User: The target is a DUF6314 domain-containing protein from Actinomycetes.

Target sequence: MSTGGAGNAESTGSAGSAQRTGGADVPAFRPTDVLGAWTLARTVVDRTAGDTRVVAGTTTLTSVHDGRVLWEESGTMTWSGGSVPVSRTLVVTDEGADGWMVRFADGREFHPWRPGTEVVHDCAPDVYRGFVDGSPAAWSVVWEATGPAKDYRMESRLTRP

Starting binder: MRAEVEGNELIVYDGDEVYRVRLDSPEDLAKAILEIVSRTFPDGEIYSARFRFNGKEYEVTKFANGEIRLREISAQ

Backbone model:
């Protein structure tokens, strides 16, 4: 009698990981390949709120010390009821054999830098799934956030000015 | 239920109802703005927004522990 144990839970593979070439140590591009100023165009589709918000502005990546890249964003977020200037700072650190890590401004880990591969940031009860894609000519960052009161998709496009 | 900020007012959408709440202090406006802006950043991220209240400009920063720093921006 054959065993009927084939009911695997579906594993969601990363759709973007086909470009791995002998290990995660060689990303498609590094933070140091995208230094300088970028025009930022971001769209946030918020399914809980049922609306769309946009951010337009500038993203700048600056090498400040060996193995550290400042990733600064400054822009204007616009929604149906108004607009506000917003800003944030991330820091990307070279971890040697472990690759690059994207960190919040206070040094806590956010996610590894792995263009072409989905990354996950767990902050219970919410989960953030991220995807960095593109090339040093133009690149993008997608985040999908899900939680009890949170359901949105954020796409940021970065192009040279 | 969702909320939007327009000027010094919070606009609340609750089912088919829409109503407005006037915000009487820069602290109250900062909190309302952060509620809207927080939907675009991961939990735990540190970020800032700017707004005007009664002719003065303010910057509010949200920290990972939920602490909020509000400061008036000097015009130079």

Expert: All structures and binding effects here are computed predictions, not measurements.

User: In the first round, how does binding shift, if at all, with Val37Ala and Arg50Ala in the binder?

Expert: Predicted binding shifts sharply downward. Val37, in the binder's first helix, lies against target Met77 and Val86, while Arg50, in its fourth strand, touches Pro85 and pairs backbones with it. Alanines probably remove useful packing, but the variant cannot be placed reliably. The starting design remains the parent sequence.

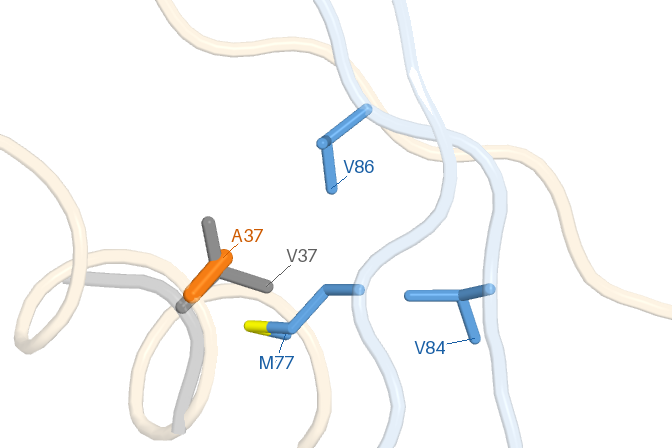
Val37Ala near target Met77, Val84 and Val86, with the old side chain gray, the new one orange and target residues blue. Throughout, dashed lines are the polar contacts of just the one model drawn; the text counts only contacts that most of the models share.

User: Suppose Pro42Trp and Ser48Leu were introduced. What would happen?

Expert: Binding would probably weaken greatly. The binder's loop residue Pro42 rests on target Phe110 and Tyr128, and its Ser48 pairs backbones with target Ser87. Both replacements are bulkier and might crowd the interface, though no trustworthy complex emerges to show it.

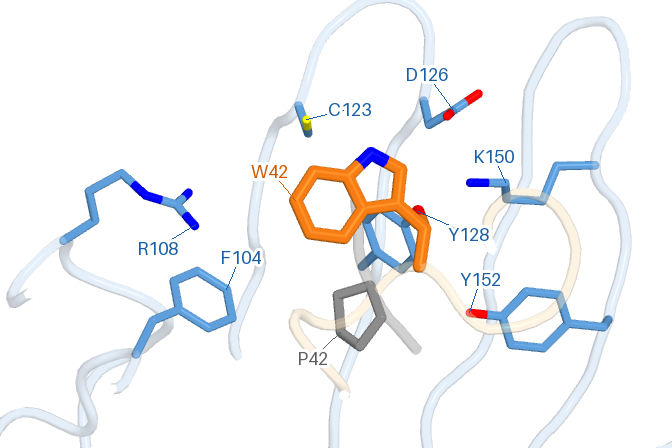
Pro42Trp with target residues including Phe104, Tyr128 and Tyr152.

User: Does the Ile46Val, Tyr47Phe variant hold on more tightly?

Expert: Seemingly not; its predicted grip loosens greatly. Binder Ile46 leans on target Asp106, and Tyr47 only grazes Ser87 and Arg88. Those contacts don't explain why such modest trimming leaves the binding position uncertain.

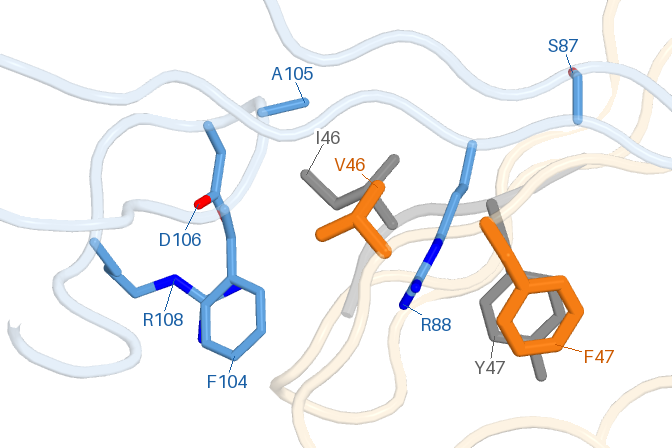
Ile46Val and Tyr47Phe near target Ser87, Arg88 and Asp106.

User: Say we engineered in Arg2Phe and Ala49Lys. Gain, loss, or no real change?

Expert: A large predicted loss. Binder Arg2 brushes target Ala49, and the binder's own Ala49 brushes target Pro85 and Val86. Lysine may suit that nonpolar spot poorly, but without a dependable model this is a guess.

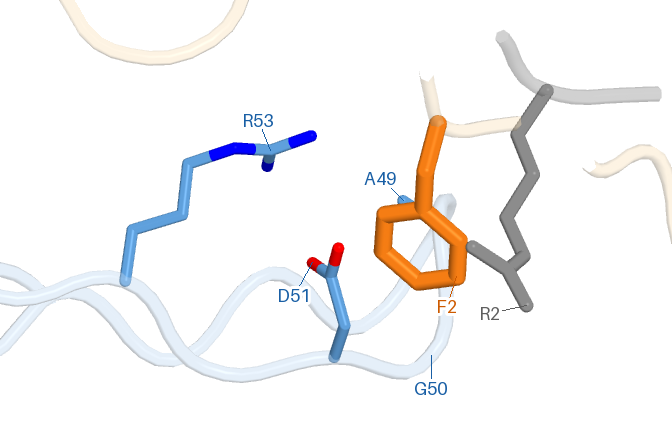
Arg2Phe, laid onto the parent's pose, near target Ala49, Asp51 and Arg53.

User: How does binding shift with Asp43Asn and Ala64Tyr?

Expert: Far downward, by prediction, with no convincing placement. Binder Asp43 forms a salt bridge with target Lys150 and hydrogen bonds with Tyr128, despite the like charge of nearby Asp126. Neutral asparagine cannot keep the bridge. Tyrosine also adds bulk where binder Ala64 skims target Asp106 and Arg108.

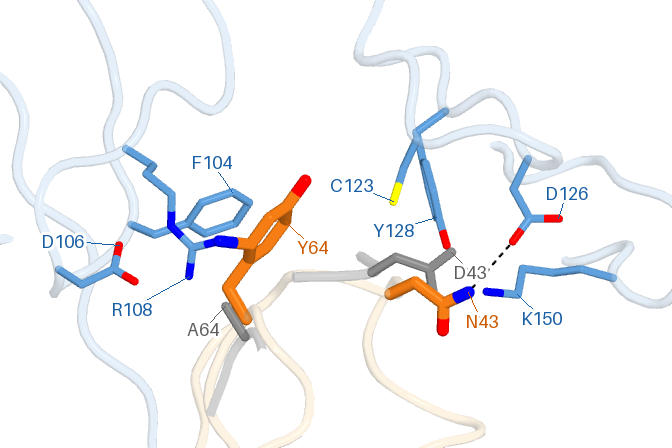
Asp43Asn and Ala64Tyr near target Asp106, Arg108, Tyr128 and Lys150.

User: Suppose we made Arg39Ile and Tyr47Gln?

Expert: Binding would likely be much weaker. The binder's helical Arg39 pairs with target Asp46, though it also sits near positive Arg53. Isoleucine gives up that pairing, and glutamine removes a ring at the interface's fringe. The docking is too uncertain to say which matters.

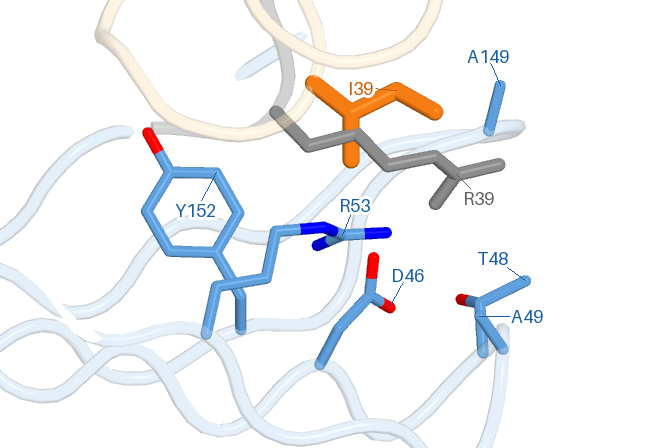
Arg39Ile near target Asp46, Arg53 and Tyr152.

User: Does Asp43Leu with Arg50Ile hold on more tightly?

Expert: Seemingly not; the modelled grip is far looser, again without a reliable arrangement. Leucine cannot pair with target Lys150, and isoleucine alters the side chain against target Pro85. Both variants lacking binder Asp43 fare badly, hinting that its charge matters, though each has a second change.

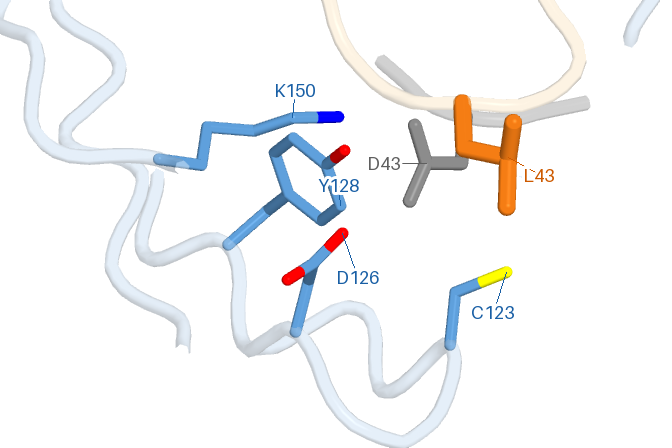
Asp43Leu near target Cys123, Asp126, Tyr128 and Lys150.

User: Say we introduced Thr40Val and Gly44Glu. Gain or loss?

Expert: A large predicted gain, and this becomes the parent sequence. In the binder's helix, Val40 keeps threonine's contact with target Val44, adds Arg53, and hydrogen bonds through its backbone to Tyr152. In the loop, Gly44 offered only a backbone bond to target Arg108. Glu44 keeps it, adds a salt bridge there, hydrogen bonds to His121 and lies against Phe104 and Cys123. A more nonpolar helix face and a new charge pair could both contribute.

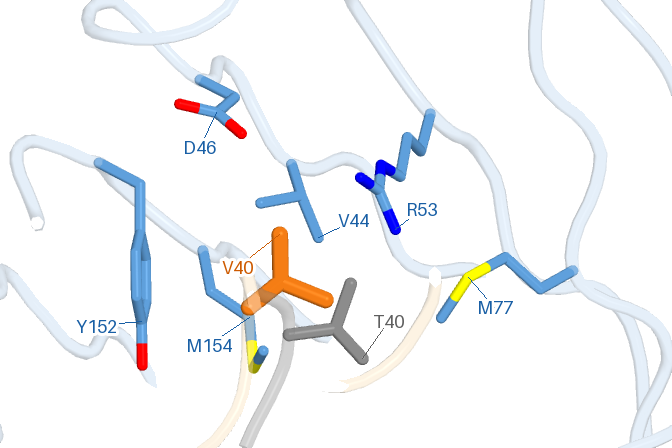
Thr40Val near target Val44, Arg53, Met77 and Tyr152.

User: How does binding shift with Ile33Pro and Arg39Asn?

Expert: The prediction drops steeply, and the binder has no credible placement. Its Ile33 hardly reaches target Val84, but proline may disrupt the helix there. Asn39 also cannot form the salt bridge to target Asp46.

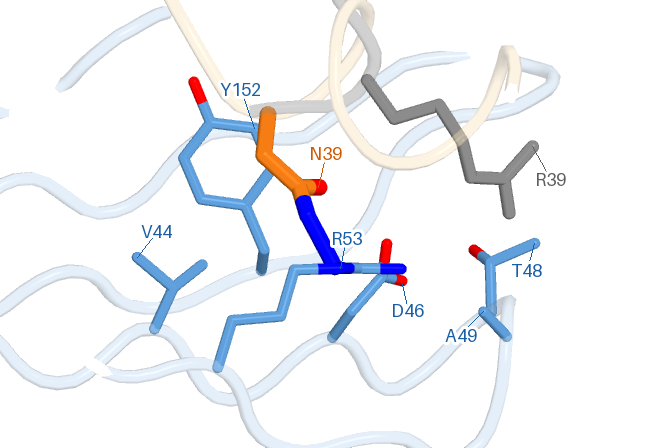
Arg39Asn near target Asp46, Ala49 and Arg53.

User: Suppose Glu4Gln and Arg39Trp were introduced?

Expert: Binding would probably weaken. Gln4, in the binder's first strand, touches target Gly81 as glutamate did. Trp39 spreads over target Val44, Asp46 and Arg53, but the salt bridge goes, as does binder Val40's contact with Arg53. Ring packing may be a poor substitute for the charge pair.

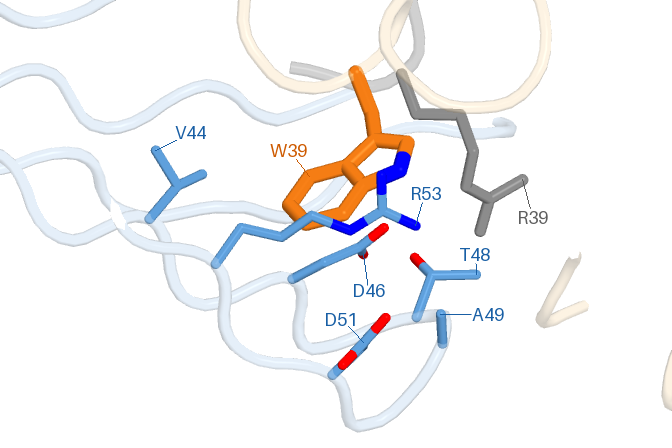
Arg39Trp near target Val44, Asp46 and Arg53.

User: Does the Ile36Val, Pro42Met variant hold on more tightly?

Expert: Seemingly yes, in the prediction, so both changes carry forward. Binder Val36 loses a backbone bond to target Arg53 but now touches Met77 as well as Trp79. Met42 keeps proline's contacts with target Phe110 and Tyr128 and reaches Trp143, plausibly because a flexible nonpolar chain fits among these rings. Binder Glu4 also gains a salt bridge to Arg53, and Arg39 now pairs with target Asp51.

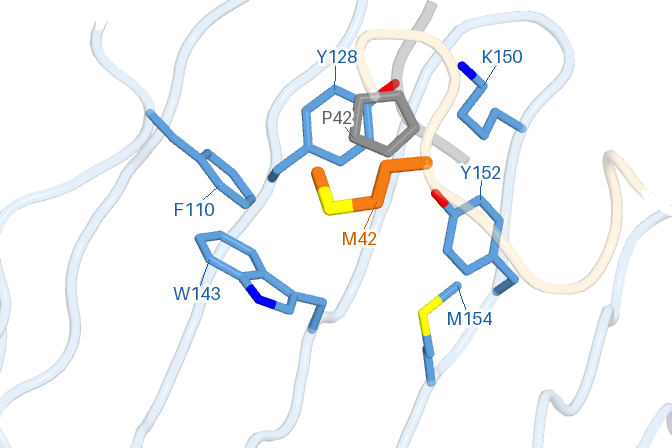
Pro42Met near target Phe110, Tyr128 and Trp143.

User: Say we engineered in Met42Ile and Ala64Pro. Gain, loss, or no real change?

Expert: No real change is predicted, and the parent sequence stays. Binder Ile42 touches the same target rings as methionine, suggesting that either nonpolar chain serves. Pro64 settles against target Arg108 without evident benefit.

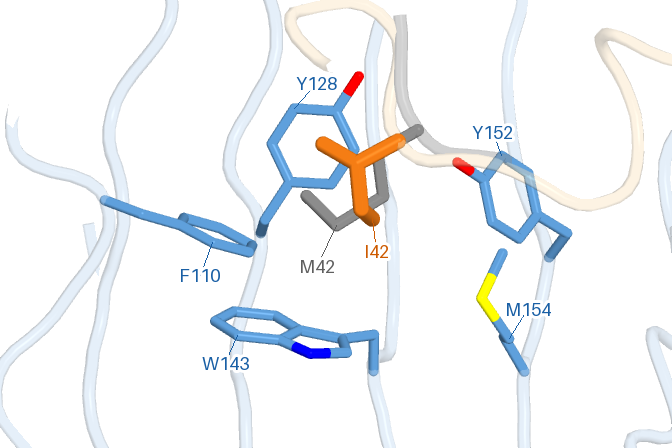
Met42Ile near target Phe110, Tyr128 and Trp143.

User: How does binding shift with Arg39Asn and Ser48Met?

Expert: It shifts downward in the model. Binder Asn39 trades the salt bridge with target Asp51 for a hydrogen bond to Asp46, and Glu4 loses its bridge to target Arg53. Met48 preserves the backbone pairing with target Ser87, so the lost charge pairs seem the likelier cause.

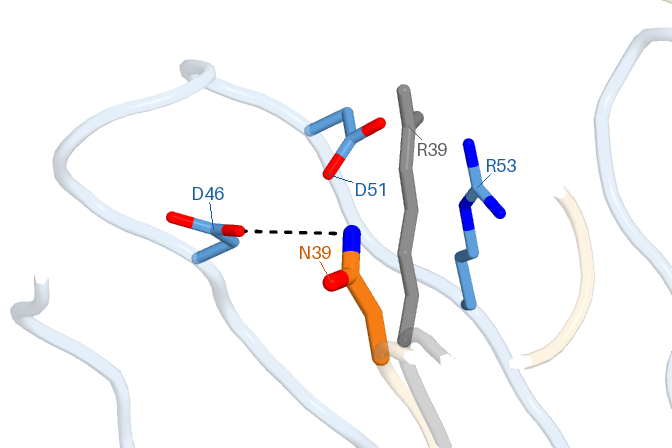
Arg39Asn near target Asp46, Asp51 and Arg53.

User: Suppose we made Val37Met and Val40Trp?

Expert: Binding would probably weaken greatly. Binder Met37 keeps target Val86 but loses Met77. Trp40 leaves target Val55 and Met77 for Asp46 and Tyr152, while binder Val36 loses both Met77 and Trp79. The larger side chains appear to pry the helix off its nonpolar patch.

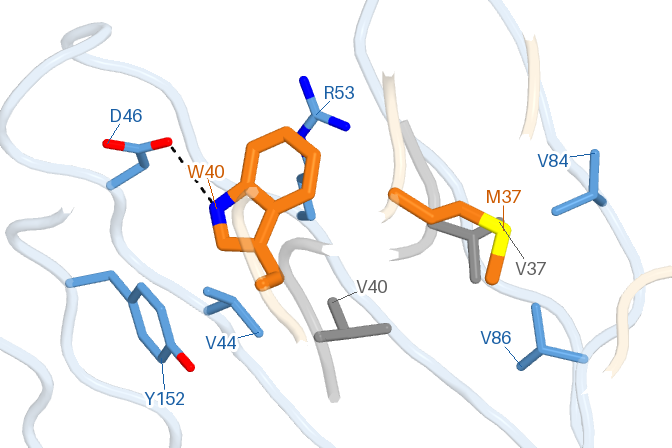
Val40Trp and Val37Met, with the old binder laid onto the new pose, near target Val44, Asp46, Val86 and Tyr152.

User: Does Arg39Tyr with Ile46Lys hold on more tightly?

Expert: Seemingly not; its predicted grip loosens. Binder Tyr39 still touches target Arg53 but cannot form the salt bridge to Asp51. Lys46 gains backbone pairing with target Thr89 and keeps Ala105, yet loses Asp106. Binder Glu44 also loses its backbone bond to target Arg108, so several losses may add up.

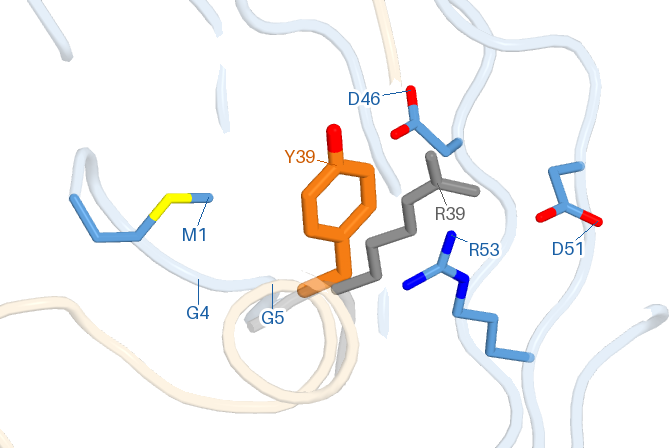
Arg39Tyr near target Asp46, Asp51 and Arg53.

User: Say we introduced Ile33Ser and Ala64Pro. Gain or loss?

Expert: A predicted loss. Binder Pro64 again meets target Arg108, while Ser33 gives up isoleucine's faint touch on Val84, and binder Val36 slips off target Met77. Since Ala64Pro was tolerated in another pairing, serine is the likelier cause, perhaps by unsettling the helix.

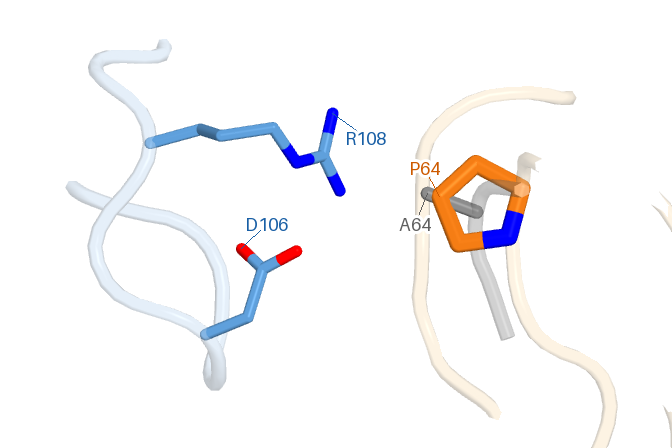
Ala64Pro near target Asp106 and Arg108.

User: How does binding shift with Val40Ser and Glu44Gly?

Expert: Computed binding shifts downward. Binder Ser40 only skims the target's Val44, Val55 and Met77, where valine packed. Gly44 retains the backbone bond to target Arg108 but loses the salt bridge and the hydrogen bond to His121. That supports the earlier gain at these positions without separating their shares.

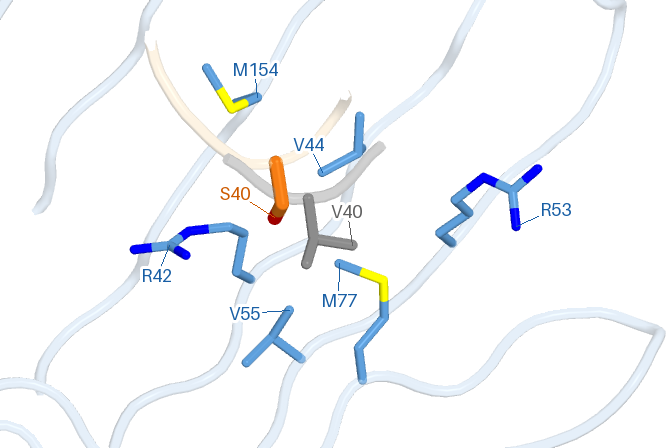
Val40Ser near target Val44, Val55 and Met77.

User: Suppose Val37Leu and Val40Thr were introduced?

Expert: Binding would likely be much weaker. Binder Leu37 still touches target Met77 and Val86. Thr40 keeps Met77 and hydrogen bonds to Arg53, but loses Val44 and Val55, and binder Glu4's salt bridge disappears. A hydroxyl may suit this nonpolar patch poorly, and the longer leucine may displace the helix.

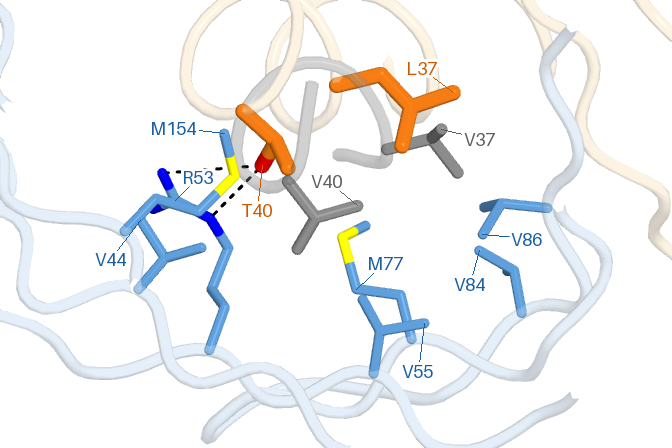
Val40Thr and Val37Leu near target Val44, Arg53, Val55, Met77 and Val86.

User: Does the Glu6Ser, Glu59Asp variant hold on more tightly?

Expert: Seemingly not; its predicted grip stays similar, and the parent sequence is kept. Binder position 6 only brushes target Gly81 with either residue, and position 59 makes no lasting target contact, which probably explains the indifference.

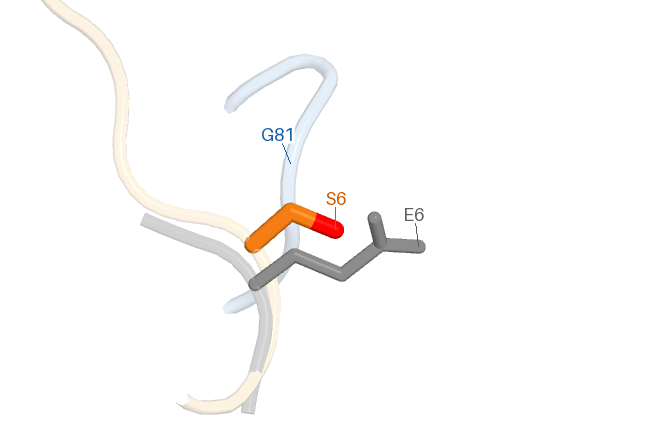
Glu6Ser near target Gly81.

User: Which design comes out best, and what does this target want?

Expert: The best carries Ile36Val, Thr40Val, Pro42Met and Gly44Glu, and is predicted to bind far better than the start, with a confidently modelled interface.

Final binder: MRAEVEGNELIVYDGDEVYRVRLDSPEDLAKAILEVVSRVFMDEEIYSARFRFNGKEYEVTKFANGEIRLREISAQ

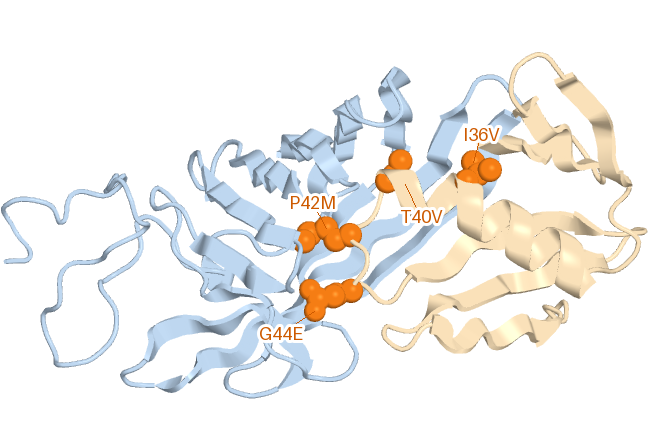
The final complex, with the target pale blue, the binder pale orange and the changed side chains as orange spheres.

Because changes came in pairs, individual roles are inferences. The predictions favor compact nonpolar side chains on the binder's helix, with valines at 36, 37 and 40 covering target Val44, Val55, Met77, Trp79 and Val86. In the following loop, they favor methionine or isoleucine at 42, against target Phe110, Tyr128 and Trp143.

Around that packing, they favor complementary charges: binder Asp43, Glu44 and Glu45 facing target Lys150, Arg108 and Arg88, binder Glu4 facing Arg53, and binder Arg39 facing Asp51. Binder positions 48 and 50 pair backbones with target Ser87 and Pro85.

The predictions argue against bulky or polar residues at binder position 40, resizing Val37, putting proline or serine at 33, and removing the charges at 39, 43 or 44.